A minibinder for a Nocardia PPM-type phosphatase domain-containing protein

The starting design is a 64-residue minibinder that lays two helices against a mostly helical surface of its target, a PPM-type phosphatase domain-containing protein from Nocardia. All structures and binding effects described here are computed, and none has been measured.

Target sequence: MVSEPPRPRSMSTSRTATIPAERPAARLAPFIPENTLMDLLPPFTIASASLIGARSVNQDAFSWAIHGDPTSTGYLVAAVADGMGSRPGSELVARAAVDAAVTIGAALEYQSDPVHLIHLAGVAVGAFAEYAQRKDIFYAFADGENNPDTTLVVATIGHDREVQIGWIGDSRAYLRITDGRLIPLTHDHNLGHIGHPHVLTRTLRHLDEGPEHAAWHPSRRREFTPRQILLTTDGIHDVLTDEVIAYALSTARTPGRAVAWLTQWAVRAAGTHADNATAVLITIADNLSGSPAPRTRLPRVDCRGPRTNW

Starting design: MKITWEDIKEFIKFFVAIALAYFKDDDDDDDDDKVDGKDEKRRLRRLKRRFLEFLEDNFDDEFE

The predicted pose of the binder on its target:
């Protein structure tokens, strides 16, 4: 029987697992648009918004979950996927990718490597696609031209504020630190360096070059403390500059308002060309307040090439 | 035949269980193969095959 995974060994059950992203609590807030969700999962607040734009289908997907007690030994895992392909079914591929990554990530007893989670999501989607092809179910998982596919960006955030990002494709992760700066943690997997930014070079179903990893490690320097992690699809960041994104995060009175502004501004600015636009914002409660130190140089983002043991 | 959201949820549930079990077995594997990036690709292929075999053994009739 595989319907119930074993209980993690490290779980004392002092806190139950937190509620998945589809919880309705955020929809009750009177100042948040209907397409905006907010979950209060201390020390985290998770806000999300997704607009179809000018497309006939929204092929973006997102999810998050918490393992254990996030105030002590637990961690949060979140993911965003941008479904792609001309055939129906890319929305299923994107949903399967985020659900696999987040469900596996929340089931592990430790803050998982998001690159590992992306590889596992790729196996799940690839196996499902091969199975569907064998049964002559072509609309979602057929091999060949215009196959359904997806990007994937995965973030894990520990109770100690260790931030790890894995990504494949052109969905992005940004970090906002205590001194207010917005720091991109990813770079797009496309041919933009030779003038073709619309051509992706890596996707979940084409893992030959593999996903990449970035980390932001805890620092004693309070000004470098992670405050917010933002995951976006290109419907946001191909339309809005980093300066506009930073403005929304610093100015909106709530995280829900921030993601609502980002998605609405992007769709309005793109008009009849608006792509699906999705933003997931994780806000981490402020630990301390105090006078900021003089602004200093940012530490280097810790980046690794593809993992050799993965 | 069409794949529904409930089918996806069920497949992900089973995939997670199989992957976690495989993950634990691989940690205890004493094969003489030294681990590197190519060995990880082989492990992922084995996991994929195991999951496909599970699907064929348990869910073929649900898609007919």
């Amino acid at each position: 029987m595989v319907s119930e995974p074993p209980r993690p060994r490290s779980m004392s059950t002092s806190r139950t697992a937190t509620i998945p992203a589809e919880r309705p609590a955020a929809r009750l807030a009177p100042f948040i648009p209907e397409n905006t969700l907010m979950d209060l999962l201390p020390p985290f607040t998770i806000a999300s918004a997704s607009l179809i734009g000018a497309r006939s289908v929204n092929q973006d997907a997102f999810s998050w979950a918490i393992h254990g007690d996030p105030t002590s030994t637990g961690y949060l895992v979140a993911a965003v996927a941008d479904g792609m392909g001309s055939r129906p079914g890319s929305e299923l591929v994107a949903r399967a990718a985020v659900d696999a990554a987040v469900t596996i990530g929340a089931a592990l007893e430790y803050q998982s490597d998001p690159v590992h989670l992306i590889h596992l999501a790729g196996v799940a989607v690839g196996a499902f696609a091969e199975y569907a092809q064998r049964k002559d179910i072509f609309y979602a998982f057929a091999d060949g031209e215009n196959n359904p596919d997806t990007t994937l960006v995965v973030a894990t955030i520990g109770h100690d504020r260790e931030v790890q990002i894995g990504w494949i494709g052109d969905s992005r992760a940004y970090l906002r630190i205590t001194d207010g700066r917005l720091i991109p943690l990813t770079h797009d997997h496309n041919l933009g360096h030779i003038g073709h930014p619309h051509v992706l070079t890596r996707t979940l179903r084409h893992l030959d070059e593999g996903p990449e990893h970035a980390a932001w490690h805890p620092s004693r320097r309070r000004e470098f403390t992670p405050r917010q992690i933002l995951l976006t699809t290109d419907g946001i960041h191909d339309v809005l500059t980093d300066e506009v994104i930073a403005y929304a995060l610093s100015t909106a009175r709530t995280p829900g308002r921030a993601v609502a502004w980002l998605t609405q501004w992007a769709v309005r600015a793109a008009g009849t060309h608006a792509d699906n636009a999705t933003a997931v914002l994780i806000t981490i409660a402020d630990n301390l307040s105090g006078s900021p130190a003089p602004r200093t140089r940012l530490p280097r983002v810790d980046c690794r090439g593809p993992r050799t043991n993965w | 035949m069409k794949i529904t959201w409930e089918d996806i949820k069920e497949f992900i549930k089973f995939f997670v269980a199989i992957a976690l079990a495989y993950f634990k077995d691989d940690d205890d594997d004493d094969d003489d193969d030294k681990v590197d990036g190519k060995d990880e690709k082989r492990r992922l292929r084995r996991l994929k095959r195991r999951f496909l075999e599970f699907l064929e053994d348990n869910f073929d009739d649900e898609f007919e």

The binder's first helix runs from Trp5, beside target Leu92 and Arg95, past Phe15, which rests on target Ile104, Leu120, Val123 and Ala124. Its second helix follows target Val123, Ala127 and Tyr131, forming salt bridges from Lys48 to target Glu130 and from Glu56 to target Arg134.

Each candidate is made from the best design so far, the incumbent, and compared with it. Mutations are always in the binder, and residues numbered above 64 always belong to the target.

1. Does Trp5→Phe outperform the starting design in predicted binding? Yes, and it becomes the incumbent. The smaller ring, early in the first helix, keeps tryptophan's contacts with target Glu91, Leu92 and Arg95. The binder shifts, bringing Ile3 onto Leu92 and Ile8 onto Arg95, while Phe23 leaves His116. A more compact aromatic may let its neighbours settle closer to the target.

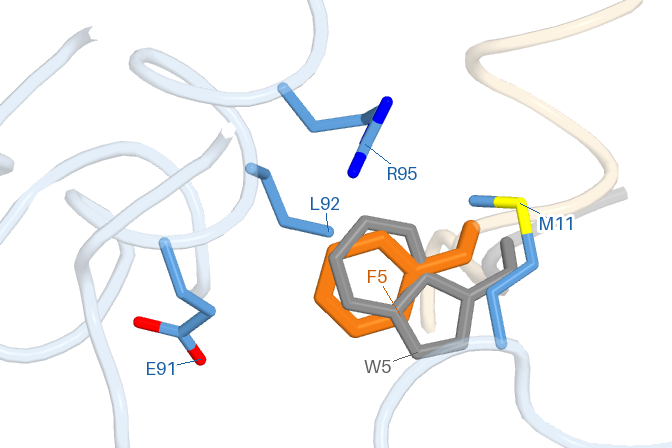
Trp5→Phe beside target Glu91, Leu92 and Arg95, with the old side chain in gray, the new one in orange and target residues in blue. These views use one predicted model apiece and draw its polar contacts as dashes; some don't hold up in repeat predictions, and the text doesn't count them.

2. Could Phe15→Val, Val16→Gln and Glu40→Asp together boost affinity? No, they are predicted to reduce it. In the first helix, Val15 still reaches target Ile104 and Ala124 but falls short of Leu120 and Val123. Gln16 trades Ile104 for Ala107 and hydrogen-bonds to the backbone of Thr103, while position 40 stays against Trp310 as the binder shifts. Losing the ring's broad hydrophobic coverage is a plausible cause, though the mutations are not separated.

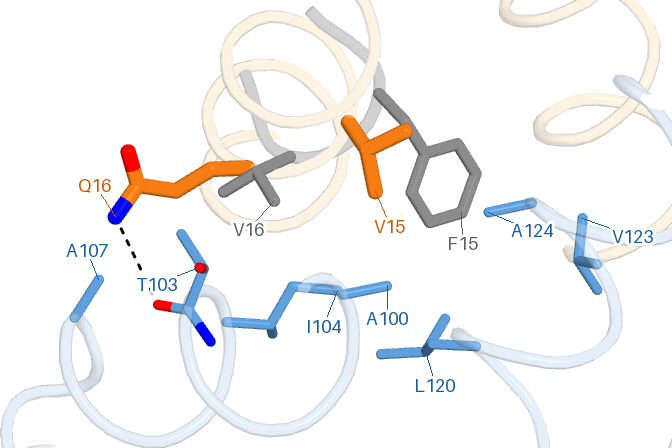
Phe15→Val and Val16→Gln with target Thr103, Ile104, Ala107, Leu120, Val123 and Ala124.

3. Is binding gained or reduced with Asp7→Asn, Leu52→Pro and Phe59→Met? Predicted binding is greatly reduced. In the incumbent, Asp7 has no lasting target contact, Leu52 lies against Ala127, Glu130 and Tyr131, and the backbone of Phe59 hydrogen-bonds to Tyr131. The candidate cannot be placed reliably, so its contacts are unknown. Proline is a natural suspect, since it lacks the amide hydrogen needed within the second helix.

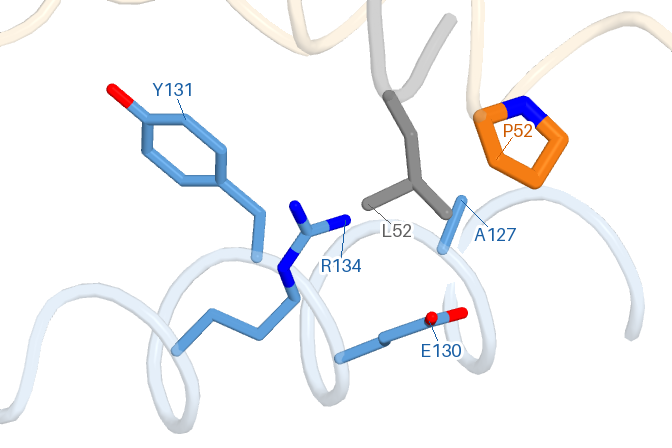
Leu52→Pro with target Ala127, Glu130, Tyr131 and Arg134.

4. Could you say whether Phe11→Tyr, Phe15→Ala, Val16→Thr and Leu47→Phe make a favourable set? They are predicted to be strongly unfavourable. No dependable bound arrangement emerges. In the incumbent, Phe11 touches target Phe128, Val16 touches Thr103 and Ile104, and Leu47 touches Val123. Alanine at 15 would uncover much of the hydrophobic patch around Leu120, although added hydroxyls at 11 and 16 or extra bulk at 47 could also contribute.

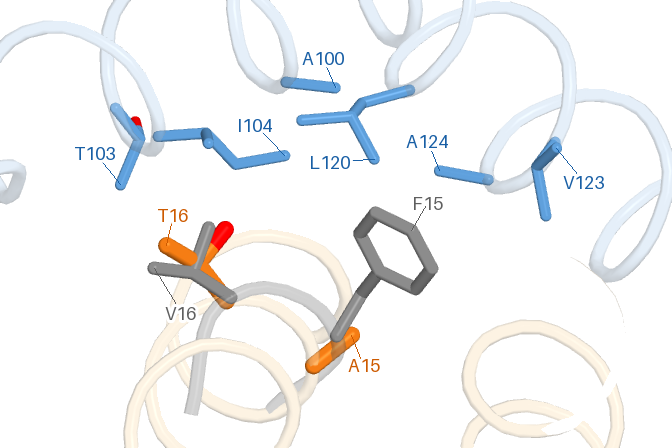
Val16→Thr and Phe15→Ala with target Thr103, Ile104, Leu120, Val123 and Ala124.

5. Is it fair to say that Glu6→Asp outperforms the incumbent? No, their predicted binding is on par, and Glu6 stays. Neither residue makes a lasting target contact from this first-helix position, so shortening the side chain while keeping its charge probably changes little at the interface.

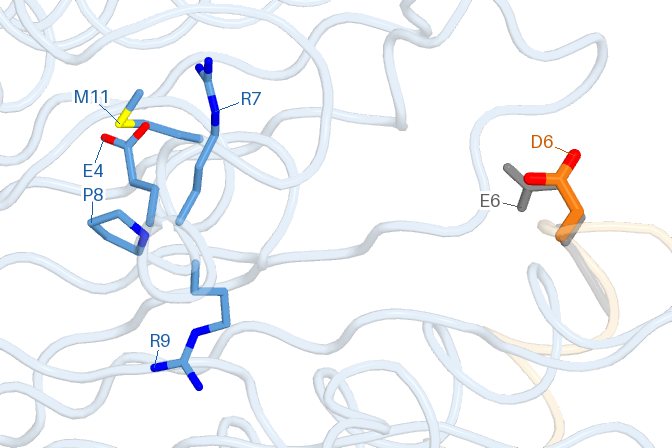
Binder Glu6→Asp with the target's Glu4, Arg7, Pro8, Arg9 and Met11.

6. Might Phe5→Tyr, Glu10→Ser, Lys41→Arg and Leu52→Phe strengthen binding? No, they are expected to weaken it sharply. Tyr5 keeps target Arg95 but loses Glu91 and Leu92, Arg41 gives up lysine's contacts with Asn309 and Trp310, and position 10 remains off the interface. Phe52 retains Ala127 and Glu130 but loses Tyr131, as does Glu56 in the shifted binder. The larger side chains at 5 and 52 may disturb how both helices sit, but neither is tested alone.

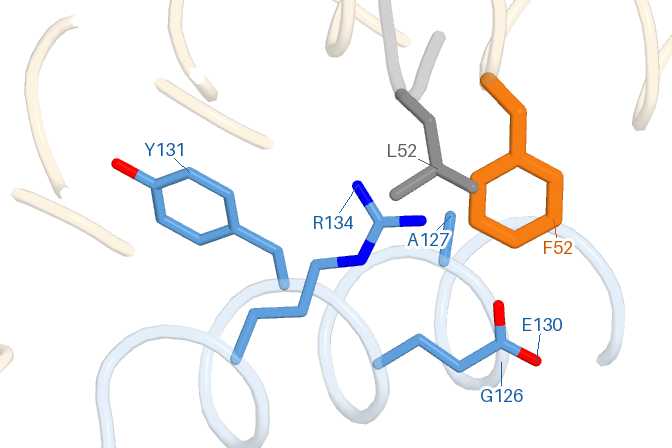
Leu52→Phe with target Gly126, Ala127, Glu130, Tyr131 and Arg134.

7. Does binding rise or fall with Val16→Ala? Neither: it is predicted to stay about level, and the incumbent stands. Alanine keeps target Thr103 but no longer reaches Ile104. The binder shifts, with Leu20 meeting Leu108 and Lys48 leaving Gly126. These changes may offset one another, suggesting that valine's branches are dispensable here.

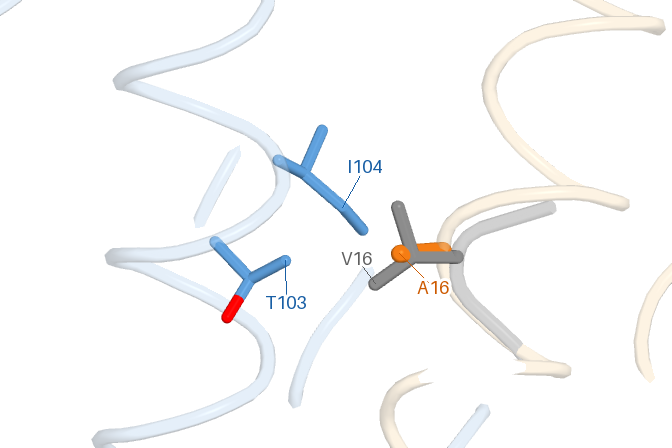
Val16→Ala beside target Thr103 and Ile104.

8. Would you call Glu40→Arg, Lys48→Tyr and Glu56→Met favourable for binding? Yes, they are predicted to help, and all three second-helix mutations are carried forward. Tyr48 keeps lysine's contacts with target Val123, Gly126 and Ala127, replaces the Glu130 salt bridge with packing and a hydrogen bond, and also hydrogen-bonds to the Gly126 backbone. Met56 gives up the Arg134 salt bridge and lies along Tyr131, Arg134 and Lys135, while position 40 still touches Trp310. Glycine and alanine leave room for a ring, and long charged side chains offer hydrocarbon stems, so better packing may outweigh the lost ion pairs.

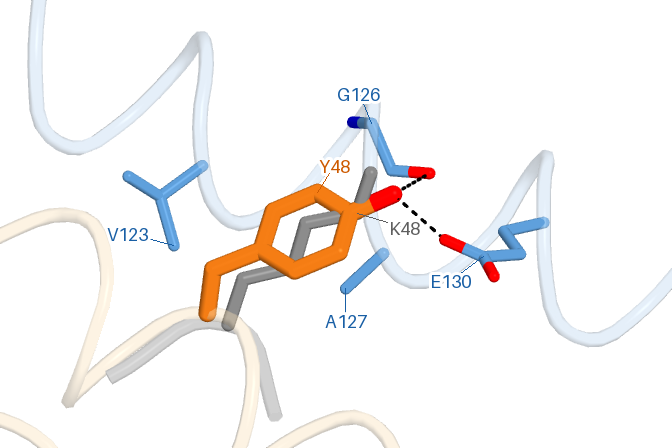
Lys48→Tyr with target Val123, Gly126, Ala127 and Glu130.

9. Is it true that Phe59→Met outperforms the incumbent? No, it underperforms in predicted binding. Methionine, late in the second helix, still touches target Tyr131, but the hydrogen bond from its backbone to that residue is lost. Since this mutation stands alone, the side chain matters, perhaps because a rigid ring seats this end of the helix better than a flexible chain.

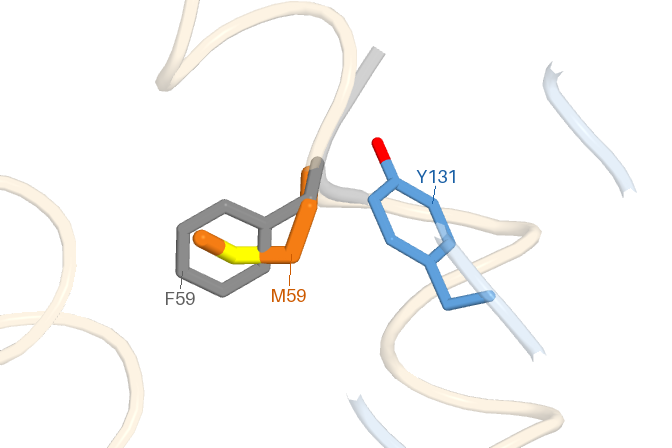
Phe59→Met beside target Tyr131.

10. Could Phe11→Val, Ile12→Leu, Gly37→Met and Leu44→Tyr raise affinity? No, modelled affinity stays about level, and none is kept. Val11 still touches target Phe128, Leu12 keeps Ala96 and Asp99 but loses Ala100, and Met37 loses glycine's faint contact with Asn309. Tyr44 keeps His119 and exchanges Val123 and Trp310 for Leu120 and a hydrogen-bonded contact with His116. Gains and losses may cancel.

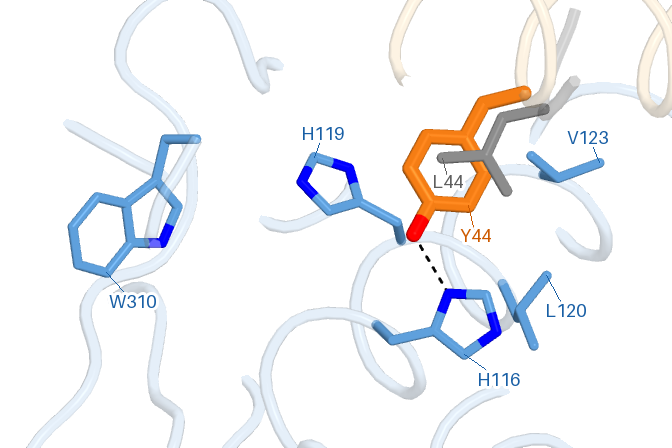
Leu44→Tyr with target His116, His119, Leu120, Val123 and Trp310.

11. Is binding gained or lost with Phe11→Met, Ile12→Val, Arg40→Leu and Phe63→Leu? A gain is predicted, and this candidate becomes the incumbent. Met11 retains target Phe128, and Val12 retains Ala96, Asp99 and Ala100. Leu40 leaves Trp310 and only grazes His116, while Leu63 keeps Tyr131 but loses Ile137. Binder Phe59 now reaches Phe128. Slimmer side chains may allow a closer fit, but the contacts do not clearly explain the gain, and no single mutation can take the credit.

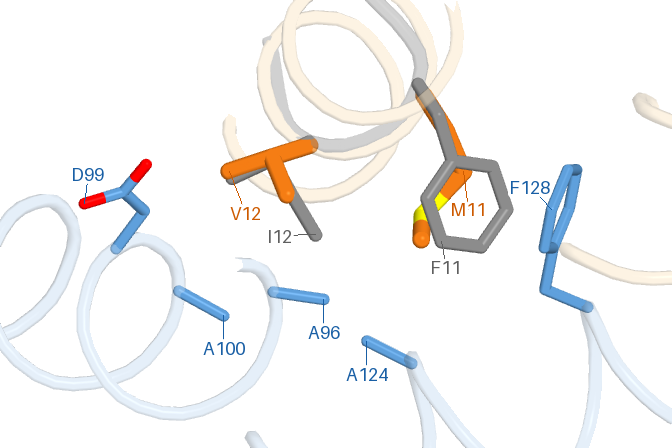
Ile12→Val and Phe11→Met with target Ala96, Asp99, Ala100, Ala124 and Phe128.

12. Can you tell whether Phe23→Thr, Leu44→Tyr and Asp60→Tyr favour binding? They are computed to be very unfavourable. Thr23 loses the ring's contacts with target His116 and Leu120, and Tyr60 loses aspartate's hydrogen bond to Tyr131 and salt bridge with Lys135. Tyr44 keeps His119 and Val123 and adds Leu120 as the binder shifts. Because Tyr44 also appears in the neutral candidate 10, the losses at 23 and 60 seem the likelier causes.

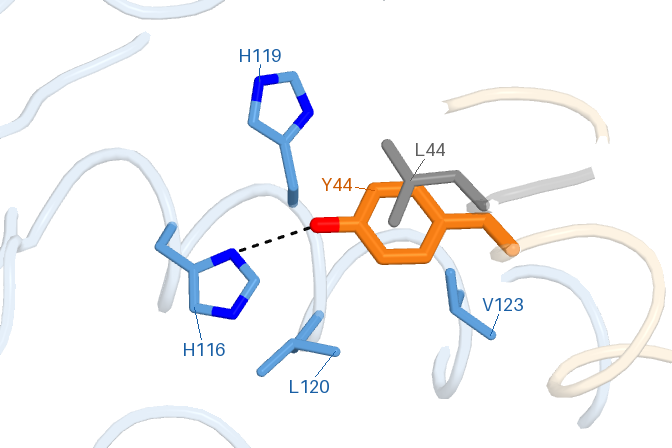
Leu44→Tyr with target His116, His119, Leu120 and Val123.

13. Does Ile3→Val outperform the incumbent? No, predicted binding is on par, so Ile3 stays. In the loop before the first helix, valine keeps target Leu92 and Phe128 but no longer reaches Ile137. That contact apparently contributes little.

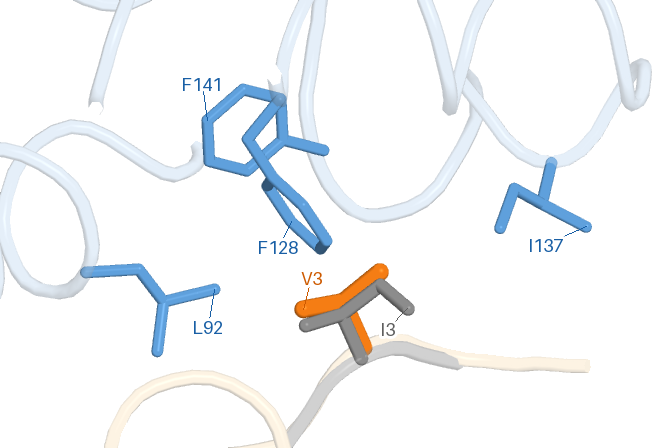
Ile3→Val with target Leu92, Phe128, Ile137 and Phe141, the old binder superimposed on the new pose.

14. Could Val16→Trp, Tyr48→Phe, Phe51→Tyr and Phe59→Gln boost binding? No, a steep drop is predicted. With no trustworthy placement for the candidate, only the old contacts offer clues. Tryptophan may crowd target Thr103 and Ile104, and Phe48 lacks the hydroxyl for hydrogen bonding to Gly126 and Glu130. Tyr51 brings a polar group toward Ala124 and Ala127, while Gln59 removes a ring from Phe128 and Tyr131. Any of these could contribute.

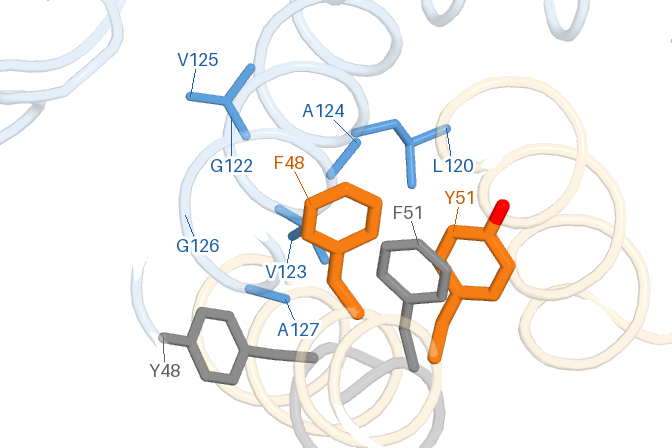
Tyr48→Phe and Phe51→Tyr with target Val123, Ala124, Gly126 and Ala127, the candidate superimposed on the earlier design's pose.

15. Would you say that Ile8→Met, Phe15→Gln and Val16→Leu are favourable? No, predicted binding is far worse. In the incumbent, Ile8 nestles among target Leu92, Arg95, Ala96, Phe128 and Phe141, Phe15 covers Ala100, Ile104, Leu120, Val123 and Ala124, and Val16 meets Thr103 and Ile104. The candidate's position is too uncertain to assign contacts. A polar amide probably suits Phe15's hydrophobic patch poorly, though reshaping positions 8 and 16 may add to the cost.

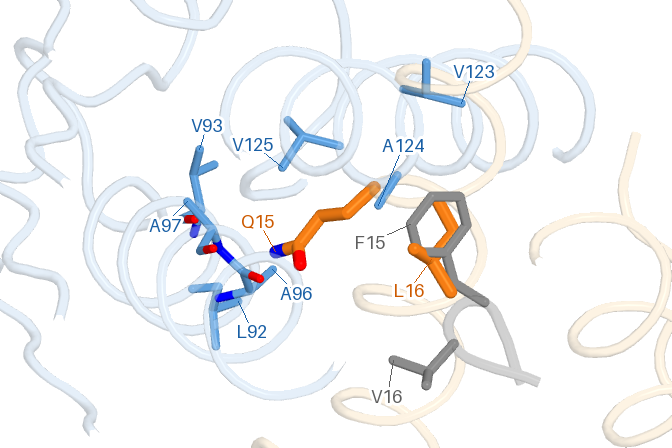
Phe15→Gln and Val16→Leu with target Ala96, Val123 and Ala124, the candidate superimposed on the earlier design's pose.

The best design overall is candidate 11, which is predicted to bind far better than the start and has a confidently modelled interface. It carries Trp5→Phe, Phe11→Met, Ile12→Val, Glu40→Leu, Lys48→Tyr, Glu56→Met and Phe63→Leu.

Final design: MKITFEDIKEMVKFFVAIALAYFKDDDDDDDDDKVDGKDLKRRLRRLYRRFLEFLMDNFDDELE

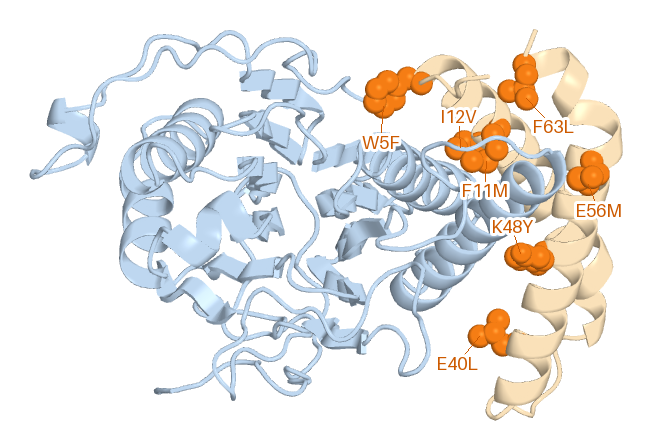
The whole final complex, with the target in pale blue, the binder in pale orange and side chains that differ from the start as orange spheres.

The predictions favour a closely fitted hydrophobic face across both binder helices. On the first, that means phenylalanine over tryptophan at 5 against target Leu92, Ile8 and Met11 against Phe128, and small nonpolar residues at 12 and 16. Phe15 covers the patch around Ile104 and Val123, and Phe23 reaches His116 and Leu120. Every candidate that replaces Phe15 fares worse, though always with other mutations present.

On the second helix, the predictions favour Tyr48 for packing and hydrogen bonding at target Gly126 and Glu130, Leu52, Met56 and Phe59 around Tyr131, and Asp60 paired with Lys135. They argue directly against methionine at 59. Less directly, because the mutations come in groups, they suggest avoiding small or polar residues at 15 and 23, proline or a bulky ring at 52, a very large side chain at 16, and loss of the acid at 60.